# A nanobody interface on an Arabidopsis RNA cyclase-like protein

The target was the probable RNA 3'-terminal phosphate cyclase-like protein of Arabidopsis thaliana. Its site combined loops with a largely hydrophobic patch on neighbouring helices. All structures and outcomes described here were predicted by computation, and none was measured.

Target sequence: MVMMKKMKGSQSFRQRLLLSTLSSTPISIDEIRADETIPGLRPHEVNLLRLLEIVTDDAVVDINETGTRLKYKPGTIVGGKNLVHSCSLSRSIGYYLEPLLLLGLFGKKPLSIRLKGITNDPRDASVDTFRSTTLNIIKRFGVPAEDLELKIEARGVAPNGGGEVLLTVPNIKTLSAVHWVEEGMVKKIRGTTFSTRVTSDFEHSMRFAARGIFNNLLPDVHIFQDHRAGAQAGKSPGYGISLAAETTTGCFISADTTVSCERPDETGELDVEKKERSPAEDTGVEVASWLLQEIEKGGVVDSTHQGLLFLLCALSEQDVSKVRVGTLSPYAVETLRNIKEFLGVKFAIKPDPLTGTVILKCTGSGLINLSRKLS

Starting nanobody (VHH): EVQLVESGGGLVQPGRSLTLSCAASGFTFSYYAYGWYRQAPGKQRELVAAISGGSTLYADSVKGRFTISRDNAKNSIYLQMNSLRPEDTALYYCARGRKYFVTYFDYWGQGTQVTVSS

A model of the two together, with the target as the first chain:
Amino acid sequence: MVMMKKMKGSQSFRQRLLLSTLSSTPISIDEIRADETIPGLRPHEVNLLRLLEIVTDDAVVDINETGTRLKYKPGTIVGGKNLVHSCSLSRSIGYYLEPLLLLGLFGKKPLSIRLKGITNDPRDASVDTFRSTTLNIIKRFGVPAEDLELKIEARGVAPNGGGEVLLTVPNIKTLSAVHWVEEGMVKKIRGTTFSTRVTSDFEHSMRFAARGIFNNLLPDVHIFQDHRAGAQAGKSPGYGISLAAETTTGCFISADTTVSCERPDETGELDVEKKERSPAEDTGVEVASWLLQEIEKGGVVDSTHQGLLFLLCALSEQDVSKVRVGTLSPYAVETLRNIKEFLGVKFAIKPDPLTGTVILKCTGSGLINLSRKLS
Amino acid sequence: EVQLVESGGGLVQPGRSLTLSCAASGFTFSYYAYGWYRQAPGKQRELVAAISGGSTLYADSVKGRFTISRDNAKNSIYLQMNSLRPEDTALYYCARGRKYFVTYFDYWGQGTQVTVSS
């Protein structure tokens, strides 16, 4: 007999669904934005539930009339090929990639899915960050490198999207525990600028500004341009920059941002834009500075990837994982609470005053992919 | 105000050992990365070893013979040089840089001379 886990509020919606599905724990969430002018689930949250119905079998989703209550009975993760999902434009494809990467690892079949929507938006990690940094973090836990891939087929920014990516994720039996405490030293910086339906001169400006900051720090810096035209440029004008540092021990630290002309609010209505568009030079400086701040915090991942790191440690084999991070973000602390709630995994947390970083240790839950097909 | 003071250089015979020290003052020691560089006459300055946090890096020519370390309580960086060779003869500099970076240091000491000859 499986009891339904009862929860309240809109917080952690993506992680709650992810952990519910991975742990086969039915959940009931009440009071979803119940006191707001527009109550209930947002379009991207409903769209995530539709995505779960595509990649799992026999999921049961029950949403009340106002969207303020959800009952979710997770299905069996199947995966499969030739899947297509149109993501809601209220958030980017990155919102959906994070849970998909973990779910796909524990599917019956390898996952191959096309995601359509917004590839780059400041509210979520960009598809460039997923490709440069997020996938490399996952590969550290024993995931076959050649079978875990993200291809950017078309770019799209807010409000109208029109981007497309192809995600492939291998199905595995288990994740390996890790001993990952050495940050190393930055050996190279790589980046990508993009532009859609605007002049590619914005990319040159961003690249030049960012290099101006890095030229005083290291020689091995390469920032590539990705100007898109025609069908590959999506439906809205925009530009942005994604940067990643690779260290001598194989750590990846990243930062990115995107500039678009207009952005819908959380209800889907466009703001009347009176905003001054940021000069491309300022955008390049801002992201380069943000990257340096993330590096300076220390740890084997940047602050935005701490949650993913802890999820991977907690899902791994029943052995000790030990990882070093910088100051825990509020999102990372919330992730630790959700991990304990769903997986029963508790992290030991020990500050390291010598380095100003924090060491976290856990014994993984030992999740085994019993559904995995060998033939 | 920022000071890096090297010591411990000298004349030694091949095969012997030396320990270089670098005393740092005028800033918060733990916020930075540190390196030892050397420059032989007529040659370019080259990185010998670097340390940031718990990570170290060595030039290929000194791996297995030299060890960089630090003592945060004493605000000091050390270079233990074993099995010294005549080609290790150089002026050795202590340098400070941005944490996690090992190129383009912003402050340098005056250097300490190491001469290896029979």

Numbering is sequential along each chain, with no antibody scheme. Positions up to 118 cited here belong to the binder, and all higher ones to the target.

Initially, the binder's CDR2 loop lay against target G184 and M185, while CDR3 covered the surface around V186, L217, L292 and I295. Each candidate was built from, and compared with, the best design so far, called the incumbent.

## CDR3 and the adjoining CDR2 contact

The first candidate combined Y31S, R98H and V102I. Y31 had no stable target contact, R98 lay against L217 and formed a salt bridge with E296, and V102 touched M185. With these mutations, predicted binding weakened sharply. No reliable binding pose emerged, so the loss could not be traced to a particular contact or mutation.

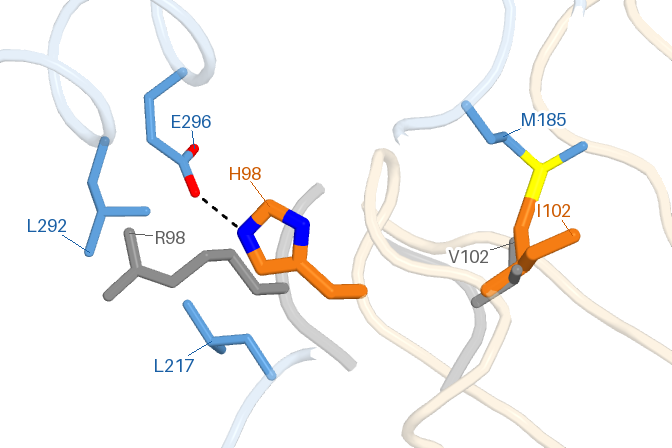
R98H and V102I near target M185, L217, L292 and E296, with old side chains gray, new ones orange and target residues blue. The close-ups each come from a single predicted structure, whose polar contacts are dashed; the text goes by what most predictions agree on, which may be fewer bonds.

The next candidate paired S55N with Y100H. S55 hydrogen-bonded to the G184 backbone, while Y100 bonded to E183 and the V186 backbone and rested against I295, E296 and G298. When the pair was introduced, the modelled complex was weaker. N55 added hydrogen bonds to E183, whereas H100 kept the V186 bond and gained one to the I295 backbone but lost E183 and G298. The smaller ring may have filled the site less well, although either mutation could have been responsible.

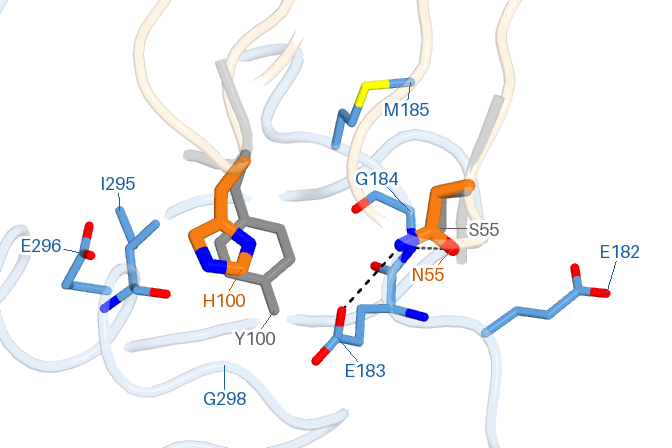
Y100H and S55N with target E182 to M185, I295, E296 and G298.

Y31S, Y100R and Y104E replaced the noncontacting Y31, the Y100 ring between E183 and I295, and the Y104 ring lying along N215 to P219. This set was a heavy loser for predicted binding. R100 found new backbone hydrogen bonds, but E104 touched only L217, and binder K99 lost its bond to the T355 backbone. Flexible, charged side chains probably could not replace the broad packing surfaces of the rings.

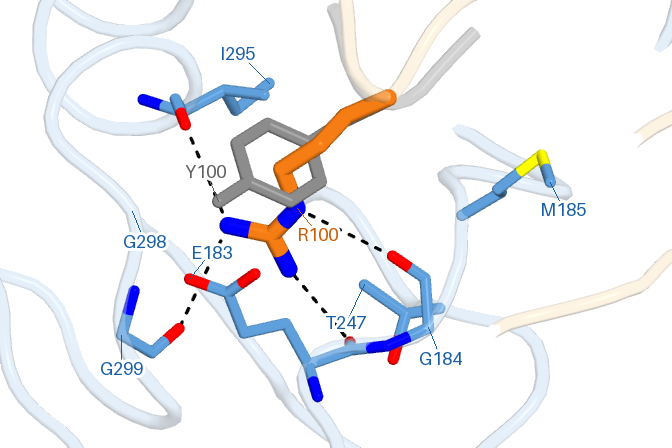
Y100R among target E183 to M185, T247, I295, G298 and G299.

## The CDR2 edge and CDR1

Y31S was next combined with S55A and L57I. Y31 lay off the interface, S55 bonded to the G184 backbone, and L57 only grazed M185. With these changes, computed binding held steady, and the incumbent stayed. A55 lost the hydrogen bond, but both new CDR2 side chains packed against M185, which may have compensated.

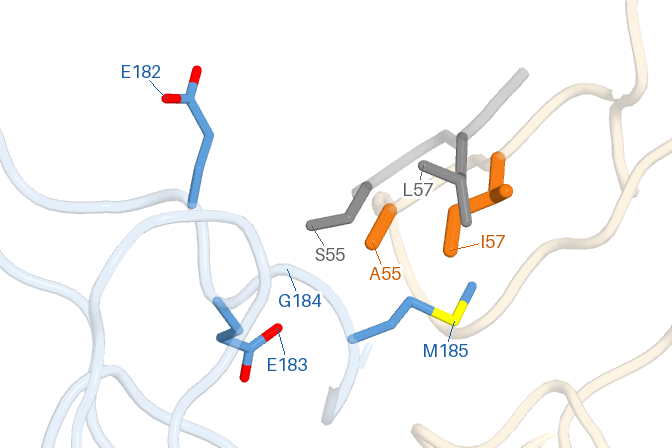
S55A and L57I beside target E182 to M185.

Another candidate joined Y31S to S55T, adding a methyl group to the serine that bonded to G184. When both were introduced, the predicted complex was weaker. T55 kept the bond and also touched M185, so the contacts did not explain the loss. A branched side chain may have fitted awkwardly against this loop.

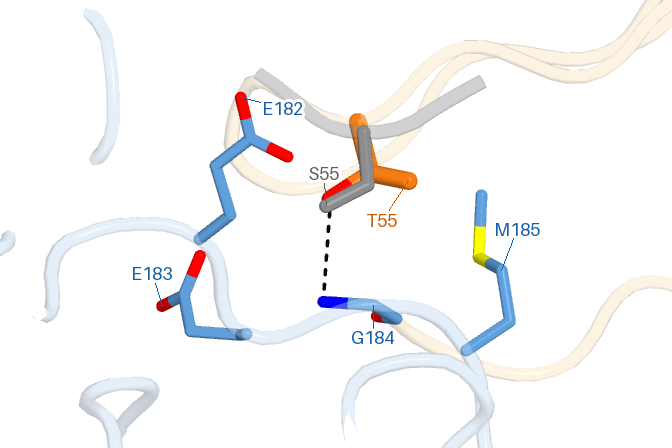
S55T beside target E182 to M185.

Y31S and G35A together altered CDR1 positions that had no persistent target contact. The pair was a winner for predicted binding and entered the incumbent. Neither new residue reached the target, but binder F101 and T103 gained packing against L218, and T103 lost its bond to the L217 backbone. This suggested an indirect effect on how CDR3 sat.

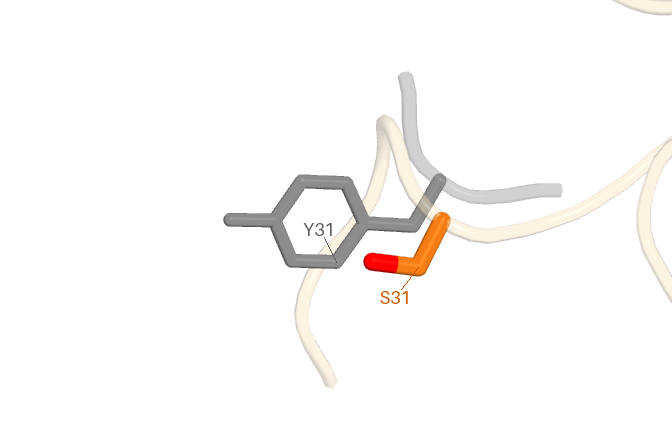
Y31S, with no target residue near enough to be drawn.

## The L217 and M185 surfaces

R98K shortened the CDR3 side chain that touched L217 and paired with E296, while preserving its charge. With lysine, modelled binding was essentially unchanged, and arginine was retained. K98 lay against L217 and L292 without the salt bridge, implying that the bridge contributed little or that the added packing offset its loss.

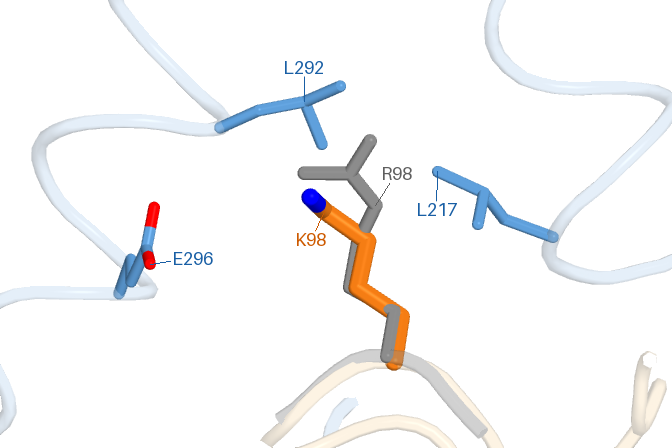
R98K with target L217, L292 and E296.

L57M, T103D and Y107V followed. In the incumbent, L57 touched M185, T103 touched L218 and P219, and Y107 had no lasting contact. When the three were introduced, the computed complex was tighter, and all were carried forward. M57 and D103 kept the same partners and V107 remained off the interface, so the contacts neither explained the gain nor singled out a mutation.

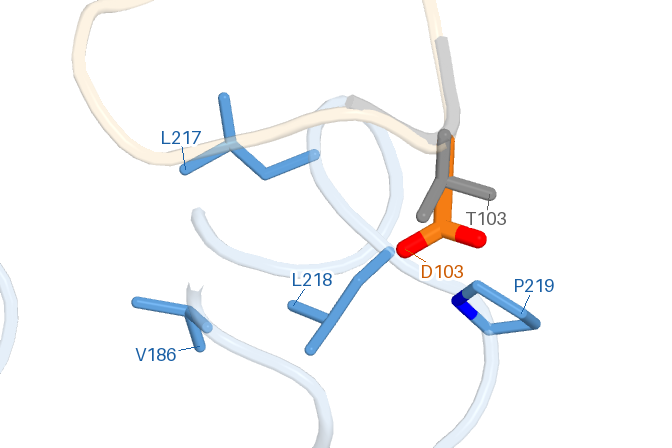
T103D with target V186 and L217 to P219.

Y34M and M57I changed a CDR1 residue without target contact and the methionine resting on M185. The pair was neutral for predicted binding and was not kept. I57 still met M185, now joined by binder S52, suggesting that either hydrophobic side chain could serve there.

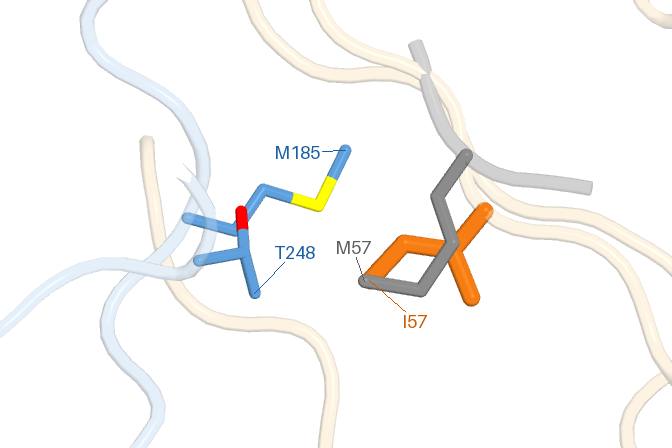
M57I near target M185 and T248.

F101M and D103W altered the centre of CDR3, where F101 sat against V186, L217, L292 and I295, and D103 against L218 and P219. With these mutations, predicted binding weakened. M101 gained L218 but lost L292, while W103 kept the aspartate's partners and bonded to the V186 backbone. Binder R98 also formed its E296 salt bridge, and Y104 reached N215. Losing the rigid phenyl ring or accommodating a bulky tryptophan may have outweighed these additions.

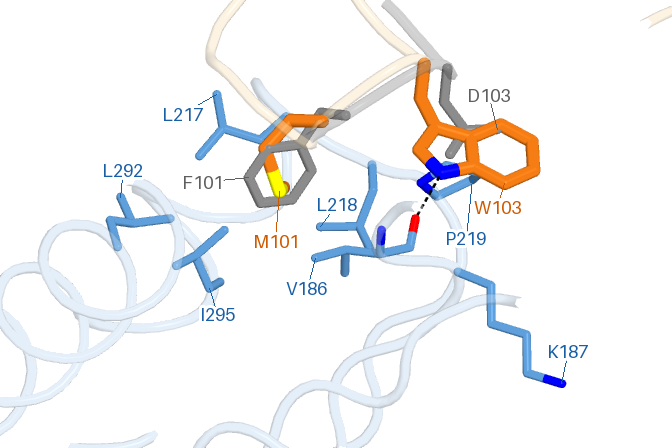
F101M and D103W with target V186, K187, L217 to P219, L292 and I295.

## Loop supports and CDR2 position 57

A35G restored the original glycine and was paired with R96K at the base of CDR3. Neither old residue had a stable target contact. When both were introduced, the modelled complex was about as tight as before, and the incumbent stood. The new residues also stayed off the target, and alanine at 35 appeared dispensable in this setting.

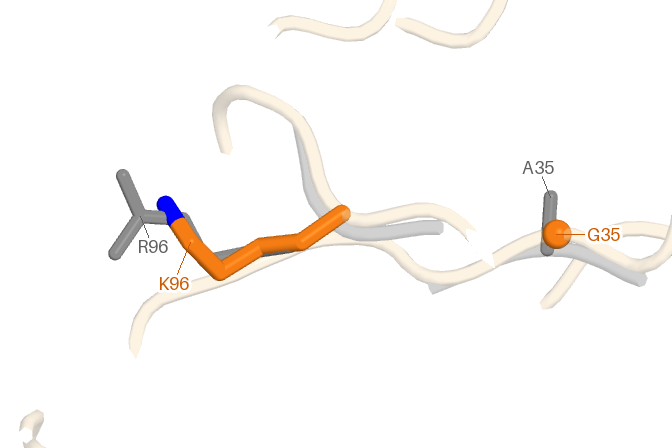
A35G and R96K, with no target residue near enough to be drawn.

A35G was then paired with M57I, combining the noncontacting CDR1 position with the one touching M185. This candidate was neutral for computed binding and was set aside. I57 only brushed M185 and T248, while binder S52 gained contact with M185 and R98 paired with E296. These small shifts may have balanced out.

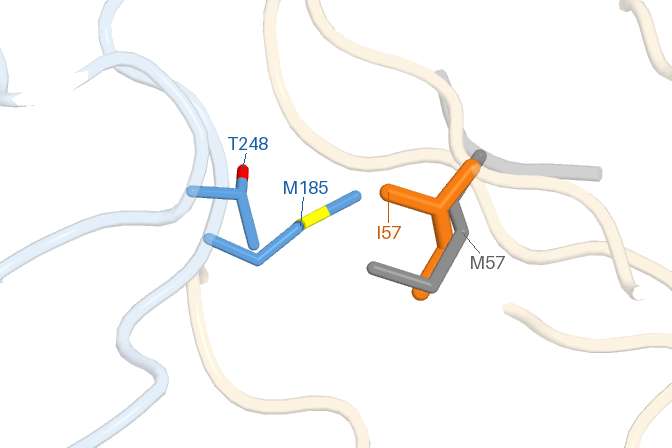
M57I alongside target M185 and T248.

F105M replaced a CDR3 ring that made no consistent contact with the target. With this single mutation, predicted binding improved slightly, and the candidate became the incumbent. M105 did not engage the target either, but binder S52 met M185, S55 bonded to E183, and Y104 reached N215. A more flexible side chain may have let the contacting loops settle better.

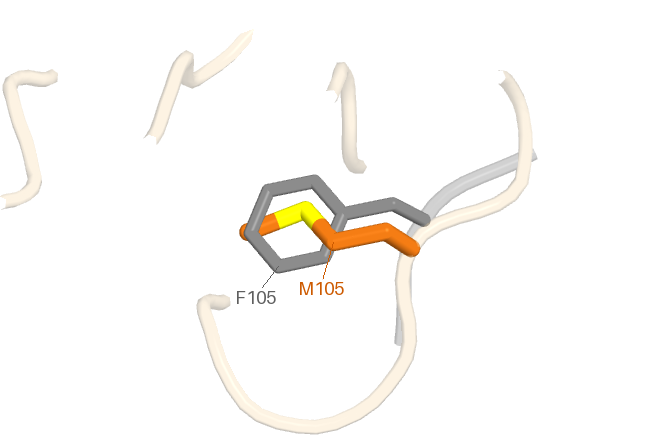
F105M, with no target residue near enough to be drawn.

M57I was tested alone, again replacing the methionine against M185. When it was introduced, the predicted complex was no tighter or weaker to any clear degree, so methionine remained. I57 held M185, binder A50 joined it there, and K99 bonded to the T355 backbone. However, S55 lost its bonds to E183 and framework N72 its bond to the L354 backbone, in what was apparently an even exchange.

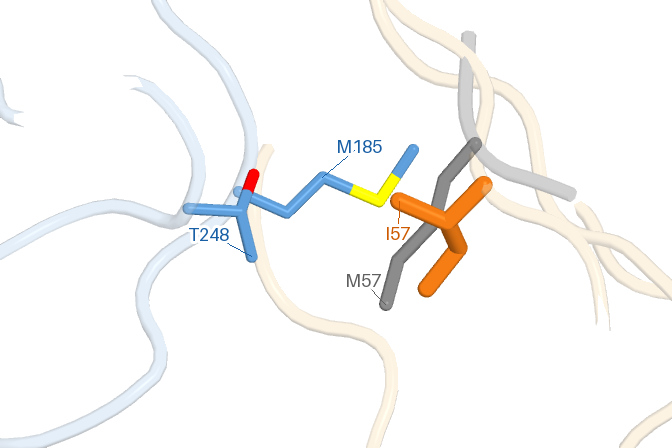
M57I with target M185 and T248.

Y34M, A35G and M57I together changed both noncontacting CDR1 neighbours and the residue packed against M185. The combination was neutral for modelled binding and was not adopted. I57 preserved that packing, M34 and G35 stayed off the target, and N72 lost its L354 bond, which therefore seemed to matter little.

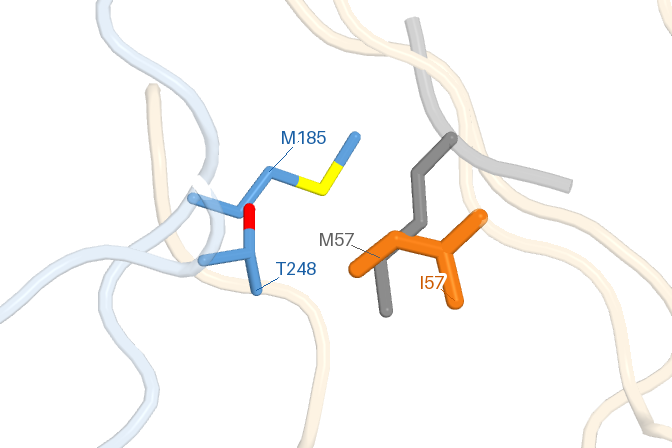
M57I next to target M185 and T248.

## CDR1 and the polar rim

Y34L exchanged a CDR1 aromatic residue with no stable target contact for a smaller aliphatic one. With leucine, computed binding improved slightly, and the mutation was kept. L34 remained off the interface, but the binder's G54 backbone bonded to E183 and K99 to the T355 backbone. N72 lost its L354 bond and Y104 its N215 contact. The benefit was presumably indirect, through repacking beneath the loops.

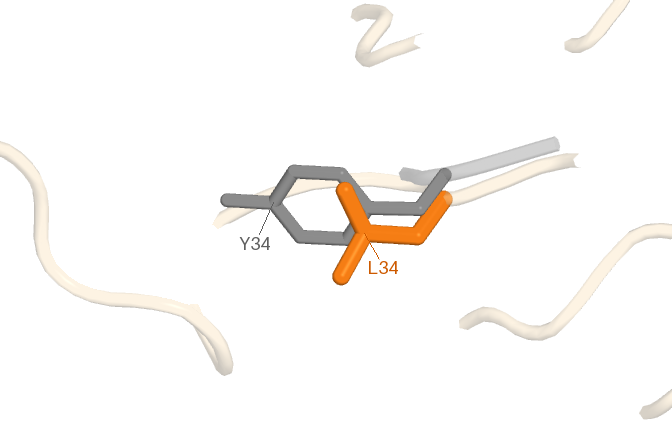
Y34L, with no target residue near enough to be drawn.

S55Y, R98I and K99T were applied together. S55 hydrogen-bonded to E183 and G184, R98 lay against L217 and L292, and K99 bonded to the T355 backbone. When these mutations were introduced, the predicted complex was far weaker. Y55 touched E182, G184, M185 and T249 without the serine's hydrogen bonds, I98 kept only L217, and T99 merely skimmed I295 and E296. Although N72 regained its L354 bond, G54 lost its bond to E183 and M57 its packing on M185 and T248. The tyrosine may have displaced CDR2 while the shorter, uncharged CDR3 residues lost reach, but these effects were not separated.

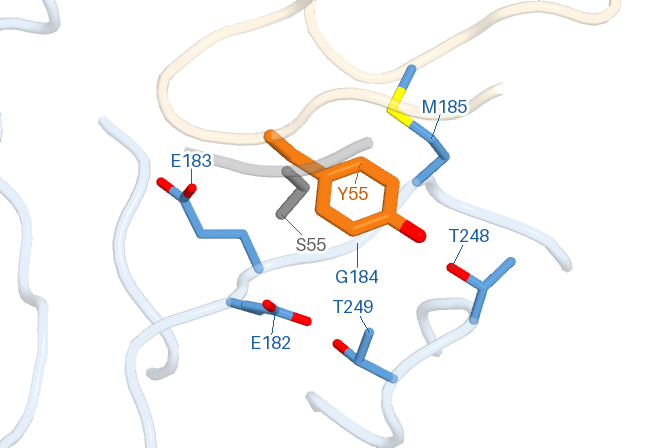
S55Y with target E182 to M185, T248 and T249.

## The assembled interface

The best design carried Y31S, Y34L, G35A, L57M, T103D, F105M and Y107V. It was predicted to bind far better than the starting nanobody, with a confidently modelled interface.

Final sequence: EVQLVESGGGLVQPGRSLTLSCAASGFTFSSYALAWYRQAPGKQRELVAAISGGSTMYADSVKGRFTISRDNAKNSIYLQMNSLRPEDTALYYCARGRKYFVDYMDVWGQGTQVTVSS

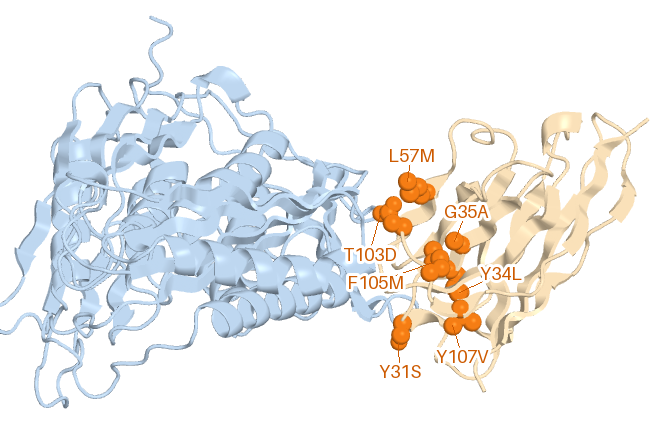
The whole final complex, with the target pale blue, the binder pale orange and side chains that differ from the start as orange spheres.

The predictions favored an aromatic CDR3 core: Y100 spanning target E183 and I295 with a backbone bond to V186, F101 on the hydrophobic patch of V186, L217, L292 and I295, and Y104 along N216 to P219. Every candidate replacing one of these rings fared worse, although each also carried other mutations. Beside the core, a long, positively charged residue suited position 98, with or without a salt bridge, while K99 reached T355 and D103 lay against L218 and P219.

In CDR2, the predictions favored a small residue at 55, where serine bonded to the target loop and alanine was tolerated, and hydrophobic methionine or isoleucine at 57 against M185. Away from the interface, L34 and M105 each gave a slight predicted gain. The changes to avoid, all judged in combination, were loss of the core rings, larger or branched residues at 55, and shorter, uncharged residues at 98 and 99. Added hydrogen bonds did not by themselves signal better predicted binding.